# Shaping a minibinder against a phage-related protein

The target is a phage-related protein from Bacteria candidate phyla: MAWNIYFFQTARGEKVVKEFIKNLEGKTIGKISHNLDLLKIHGPFLGMPYSKKLTKEISELRIRGREEIRILYTFSKNSIYLLHAFKKKTQKTPKKEIKIAEERKNILDTI

The starting binder has 78 residues: MTLEQIYEKVKERLSKGFEVKIDKGFVFIYYDGENYAAAELDEGEIYFDLNYDYAASDDQEARRDEIFKVLNEVKAEN

The target site is rich in positive charge, with K27, K31 and K95 on helices, K52, R62 and R70 on strands, and R64, R66, K88 and K92 in loops. The loops also offer M48, P49, Y50 and Q91.

Nothing here is measured: all structures and binding effects are computational predictions. Every change is to the binder, and each mutant is compared with the parent sequence, the best design so far.

## 1. D49E/L50F

On binder strand 4, D49 forms salt bridges with target R64, R70 and K88, while L50's backbone hydrogen-bonds to target R62 and Q91. Would you keep this mutant or drop it?

Prediction: Drop it; binding suffers badly. No reliable bound structure emerges. Both side chains grow, possibly crowding the interface, but their effects cannot be separated here.

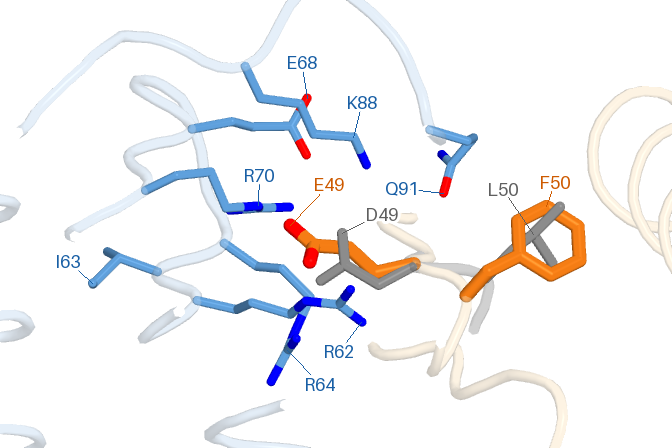
D49E/L50F laid onto the parent's pose near target R62, R64, R70, K88 and Q91, with old side chains gray, new ones orange and target residues blue. Throughout, dashed lines are the polar contacts of just the one model drawn; the discussion ignores those that don't recur across predictions.

## 2. D49E

Alone, this change lengthens the acid facing target R64, R70 and K88 by one carbon. Does it compromise recognition?

Prediction: Yes, severely. E49 pairs with target R62, R64 and R70 but loses K88, as does binder F48's backbone. The charge is unchanged, so the cluster probably needs aspartate's shorter reach.

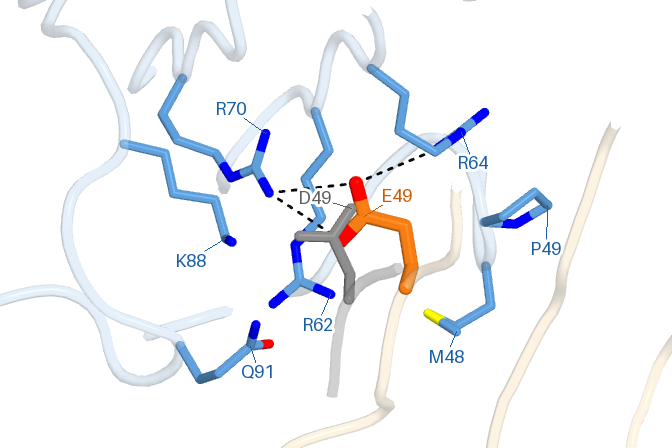
D49E among target R62, R64, R70 and K88.

## 3. Y47V

Binder Y47, on strand 4, lies against target R64, G65 and E68. Is valine positive, negative or null for affinity?

Prediction: Strongly negative, most likely. V47 reaches only target R64, and binder F48 loses target Q91. Valine seems too small to cover this loop.

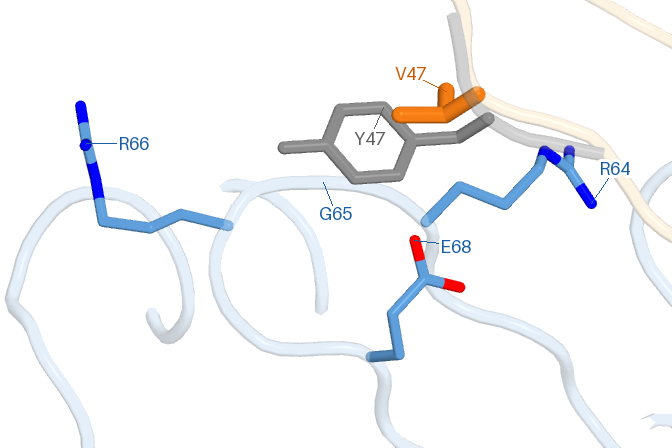
Y47V beside target R64, G65, R66 and E68.

## 4. N51S

Binder loop residue N51 rests against target M48 and K52 and hydrogen-bonds to R62. True or false: the serine mutant binds about as well as its parent?

Prediction: False; it binds far worse. S51 only grazes target M48 and K52, and the R62 hydrogen bond disappears. Serine is polar but probably too short.

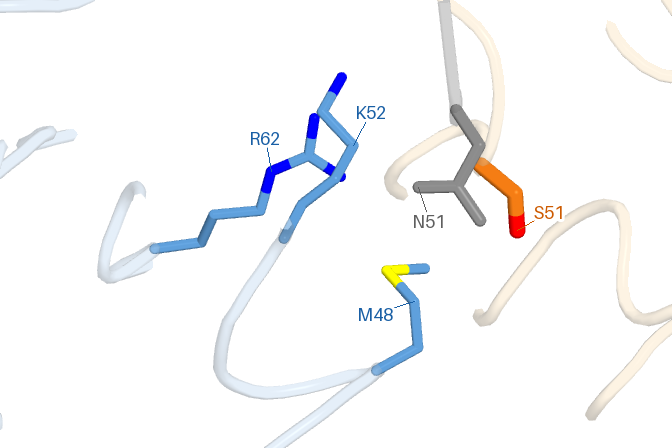
N51S near target M48, K52 and R62.

## 5. N51V

Now a branched, nonpolar side chain replaces the amide that meets target M48, K52 and R62. How does this mutant stack up?

Prediction: Far behind the parent. V51 touches target M48, and its backbone bonds to K52, but its side chain cannot hydrogen-bond to R62. Serine loses that bond too, suggesting it matters.

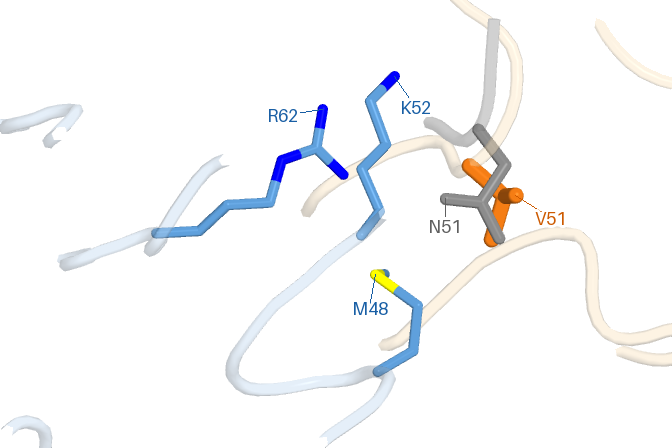
N51V near target M48, K52 and R62.

## 6. D49E/Y54R

The change at the acid facing target R64, R70 and K88 returns with another at binder Y54, a loop residue contacting target K92, K95 and T93's backbone. Is affinity gained or lost?

Prediction: Much is lost. E49 again misses target K88, and R54 finds no lasting partner, perhaps repelled by the lysines. D49E is very costly alone, so arginine's share is unclear.

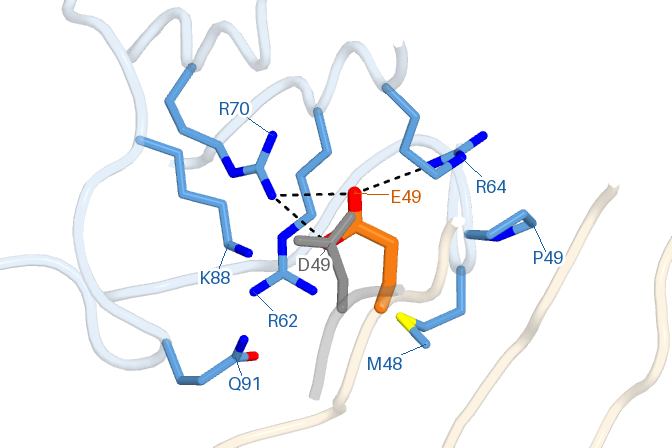
D49E among target R62, R64, R70 and K88.

## 7. A38M/Y47D

Binder A38, on strand 3, touches target P49, while binder Y47 covers target R64, G65 and E68. Keep or drop?

Prediction: Drop it; binding falls sharply, with no dependable pose. Methionine may crowd target P49, and aspartate removes the ring while bringing an acid near target E68. Either could be responsible.

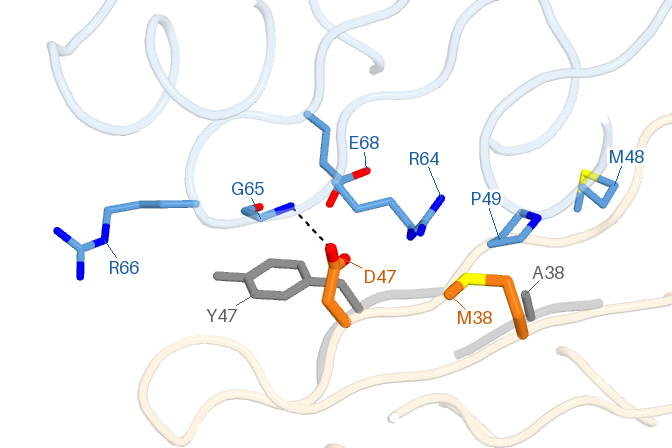
A38M/Y47D near target P49, R64, G65 and E68.

## 8. R13Q/R64Y

The binder's R13, on helix 1, and its own R64, on helix 2, make no lasting target contact. Does replacing them compromise recognition?

Prediction: No, recognition improves. Neither new residue settles against the target, but binder E61 gains a salt bridge with target K92, and binder Y47 reaches target R66. Shedding positive charge may suit this basic site, though neither change can be credited alone. Both carry forward in the new parent.

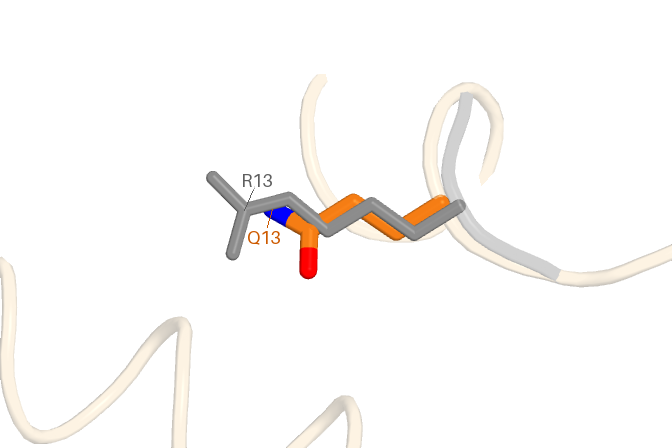
R13Q, with no target residue close enough to draw.

## 9. E40R/E61D

Binder E40, on strand 3, pairs with target R64, and binder E61, on helix 2, with target K92. Positive, negative or null?

Prediction: Very negative, most likely. The model finds no convincing complex. Facing one arginine with another is a plausible cause, though this mutant does not isolate it.

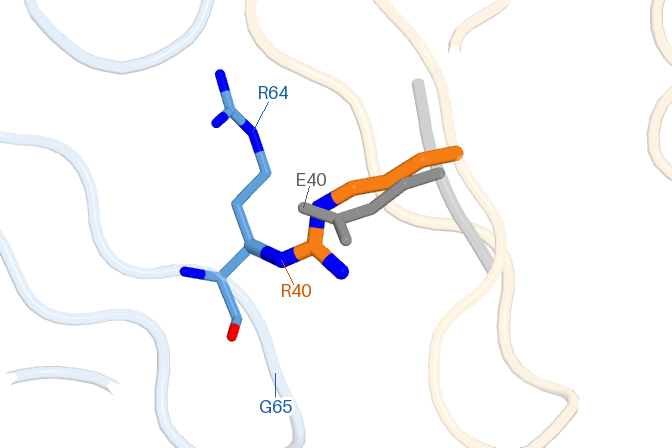
E40R beside target R64 and G65.

## 10. E61D

This shortens only the acid paired with target K92. True or false: mutant and parent bind about equally?

Prediction: True. D61 hardly reaches target K92, so that salt bridge looks dispensable. This points to E40R as the main problem in the previous mutant. The parent stays.

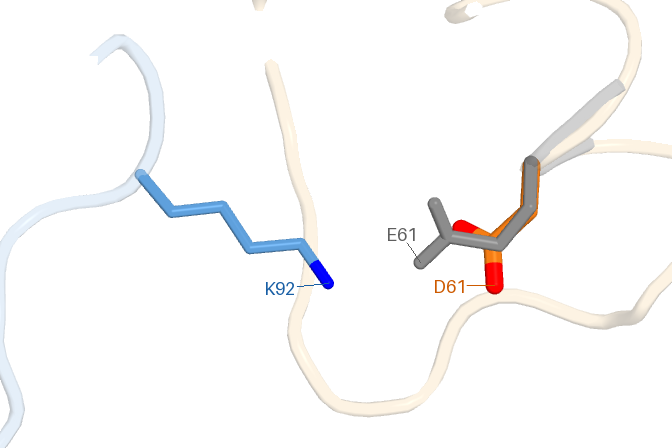
E61D near target K92.

## 11. D42F/Y54F

Binder D42, on strand 3, forms salt bridges with target K27 and K31. Binder Y54 lies along target K92 and K95 and hydrogen-bonds to T93's backbone. Where does this mutant stand?

Prediction: Far behind the parent. F42 touches target K31 and G65 without any charge pairing, while F54 shifts to target T93 and I98 and loses the hydrogen bond. Either polar loss could explain the drop.

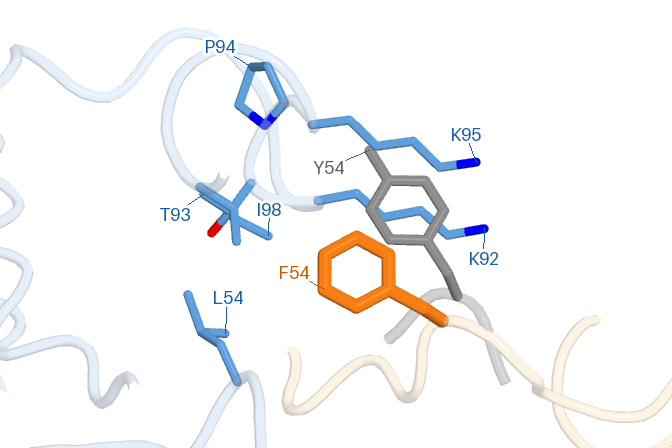
Y54F near target K92, T93, K95 and I98.

## 12. Y47W/F48L

Binder Y47 now spans target R64, G65, R66 and E68. Its neighbor F48 touches target Q91 and bonds through its backbone to target K88. Gain or loss?

Prediction: A large loss of affinity. W47 keeps the same partners, and L48 makes backbone bonds to target K88 and Q91, though it no longer packs against Q91. The contacts do little to explain so steep a fall.

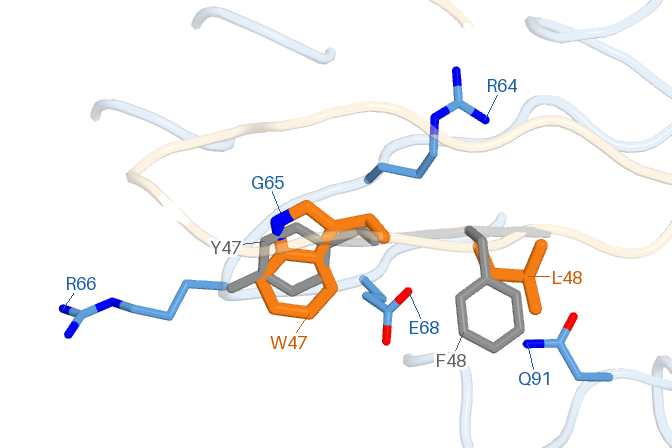
Y47W/F48L beside target R64, G65, R66, E68 and Q91.

## 13. E40Q/Y54W

Binder E40 pairs with target R64, and binder Y54 contacts target K92, T93 and K95. Would you keep these changes?

Prediction: Drop them; binding suffers. W54 preserves tyrosine's contacts, while Q40 trades the salt bridge for a hydrogen bond. The missing charge is a reasonable suspect, but the larger ring may contribute.

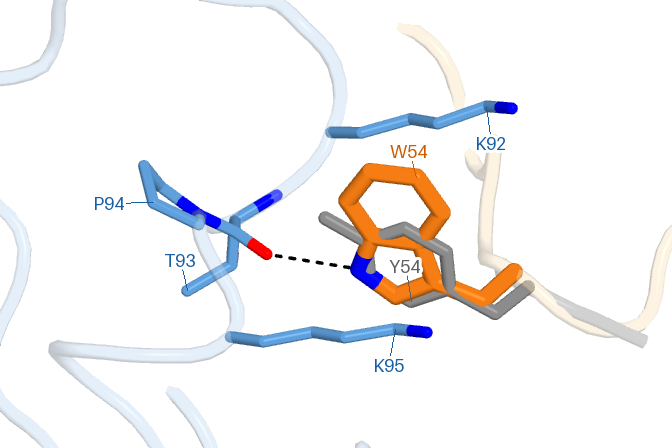
Y54W beside target K92, T93, P94 and K95.

## 14. L50V

Binder L50 sits against target Q91, with backbone bonds to target R62 and Q91. Does valine compromise recognition?

Prediction: No, recognition improves. V50 keeps target Q91 and gives up the R62 bond, while binder F48 regains a backbone bond to Q91. Valine favors strand conformations and may seat strand 4 better. This mutant becomes the parent.

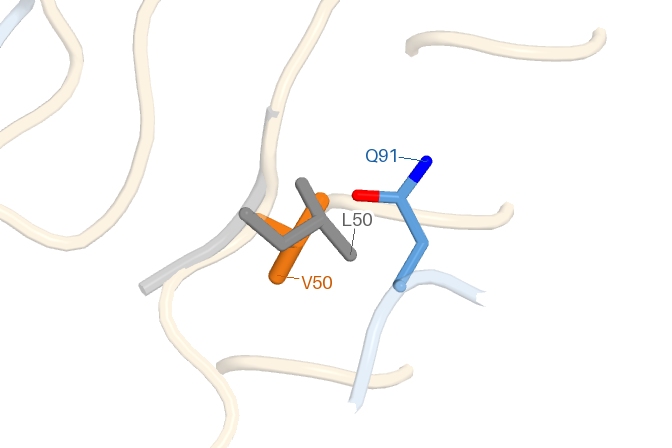
L50V beside target Q91.

## 15. E43D

Binder loop residue E43 leans on target K27 and forms a salt bridge with it. How do you rate aspartate here?

Prediction: Null for affinity, most likely. D43 keeps the salt bridge, so either length of acid seems to serve. E43 stays.

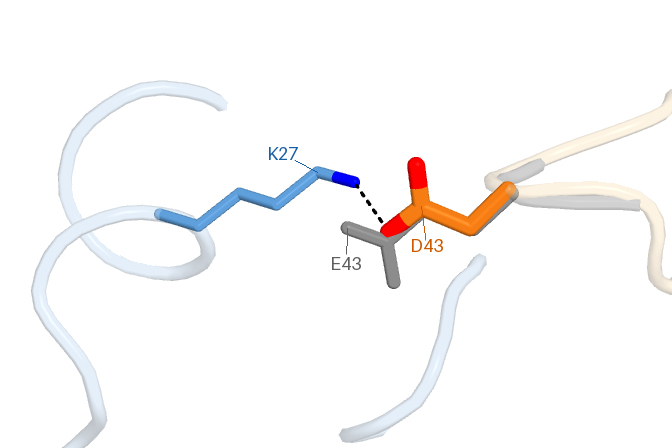
E43D beside target K27.

## 16. E61L

Leucine replaces the binder acid paired with target K92. True or false: binding stays about the same?

Prediction: True. L61 has no lasting target contact. As with E61D, this salt bridge appears to add little, and the parent is unchanged.

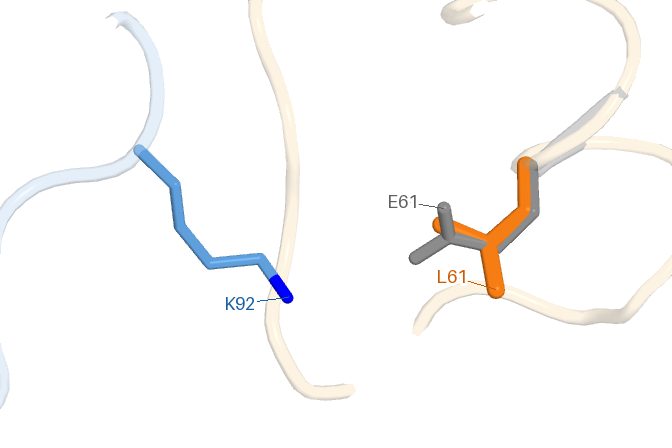
E61L near target K92.

## 17. V50L/A55D

Binder V50, which contacts target Q91, reverts to leucine. Binder A55 is a loop residue with no stable partner. How does the mutant compare?

Prediction: Behind the parent. L50 recovers its backbone bond to target R62, but binder N51 loses its R62 bond and binder F48 its Q91 bond. D55 finds no partner. This fits the earlier preference for valine, though A55D may also contribute.

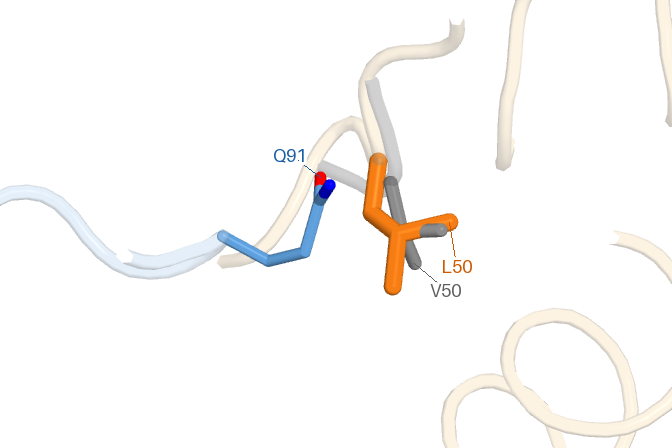
V50L beside target Q91.

## 18. D53R

Binder D53, in a loop, only brushes target K92. Does arginine gain or lose affinity?

Prediction: It loses affinity. R53 is just as peripheral, but binder Y54 loses a hydrogen bond to target K95's backbone, and binder F48 loses its bond to target Q91. Positive charge near the lysines may unsettle the loop.

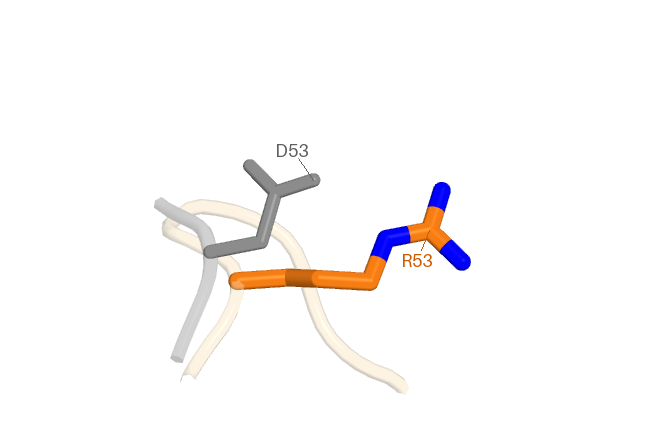
D53R, with no target residue close enough to draw.

## 19. D49Q

A neutral amide replaces the binder aspartate paired with target R64, R70 and K88. Keep or drop?

Prediction: Drop it; binding suffers greatly, and no trustworthy pose remains. Glutamine has glutamate's extra length and lacks the charge, so it probably suits this cluster on neither count.

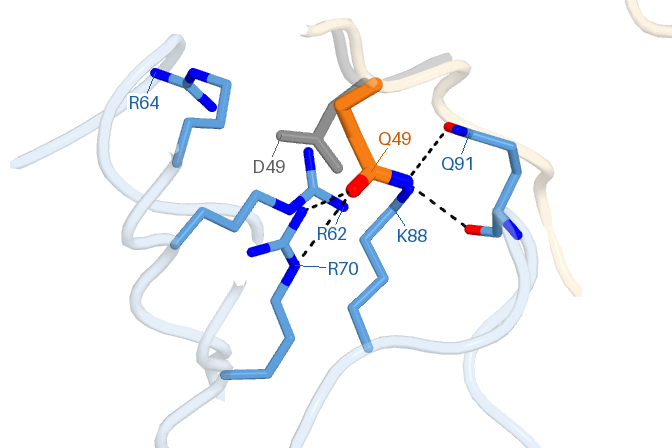
D49Q among target R62, R64, R70 and K88.

## What this target wants

The best design is R13Q/L50V/R64Y, predicted to bind far better than the start: MTLEQIYEKVKEQLSKGFEVKIDKGFVFIYYDGENYAAAELDEGEIYFDVNYDYAASDDQEARYDEIFKVLNEVKAEN

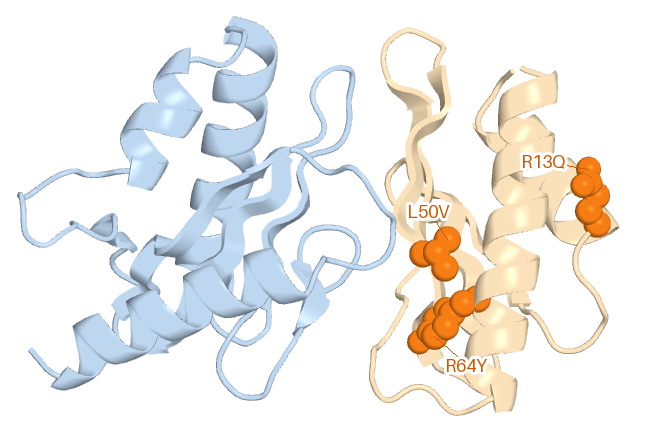
The final complex, with the target pale blue, the binder pale orange and side chains that differ from the start as orange spheres.

The predictions favor keeping binder strand 4 and the following loop closely fitted to the target. That means a short acid, D49, for target R64, R70 and K88, and an amide, N51, for target R62. Tyrosine at binder position 47 covers the target's R64 loop, and valine is preferred to leucine at position 50, beside target Q91.

Around that core, the models favor retaining binder E40 against target R64. Binder D42, F48 and Y54 also look worth keeping, although they change only in double mutants. Binder F26 and F28 cover target P49 but go untested. Position 43 accepts either acid, and position 61 tolerates even leucine.

The predictions argue against lengthening or neutralizing binder D49, replacing N51 with serine or valine, shrinking Y47, or adding arginine near the target's basic residues. They favor the paired replacement of binder R13 and R64, so positions outside the interface deserve attention too.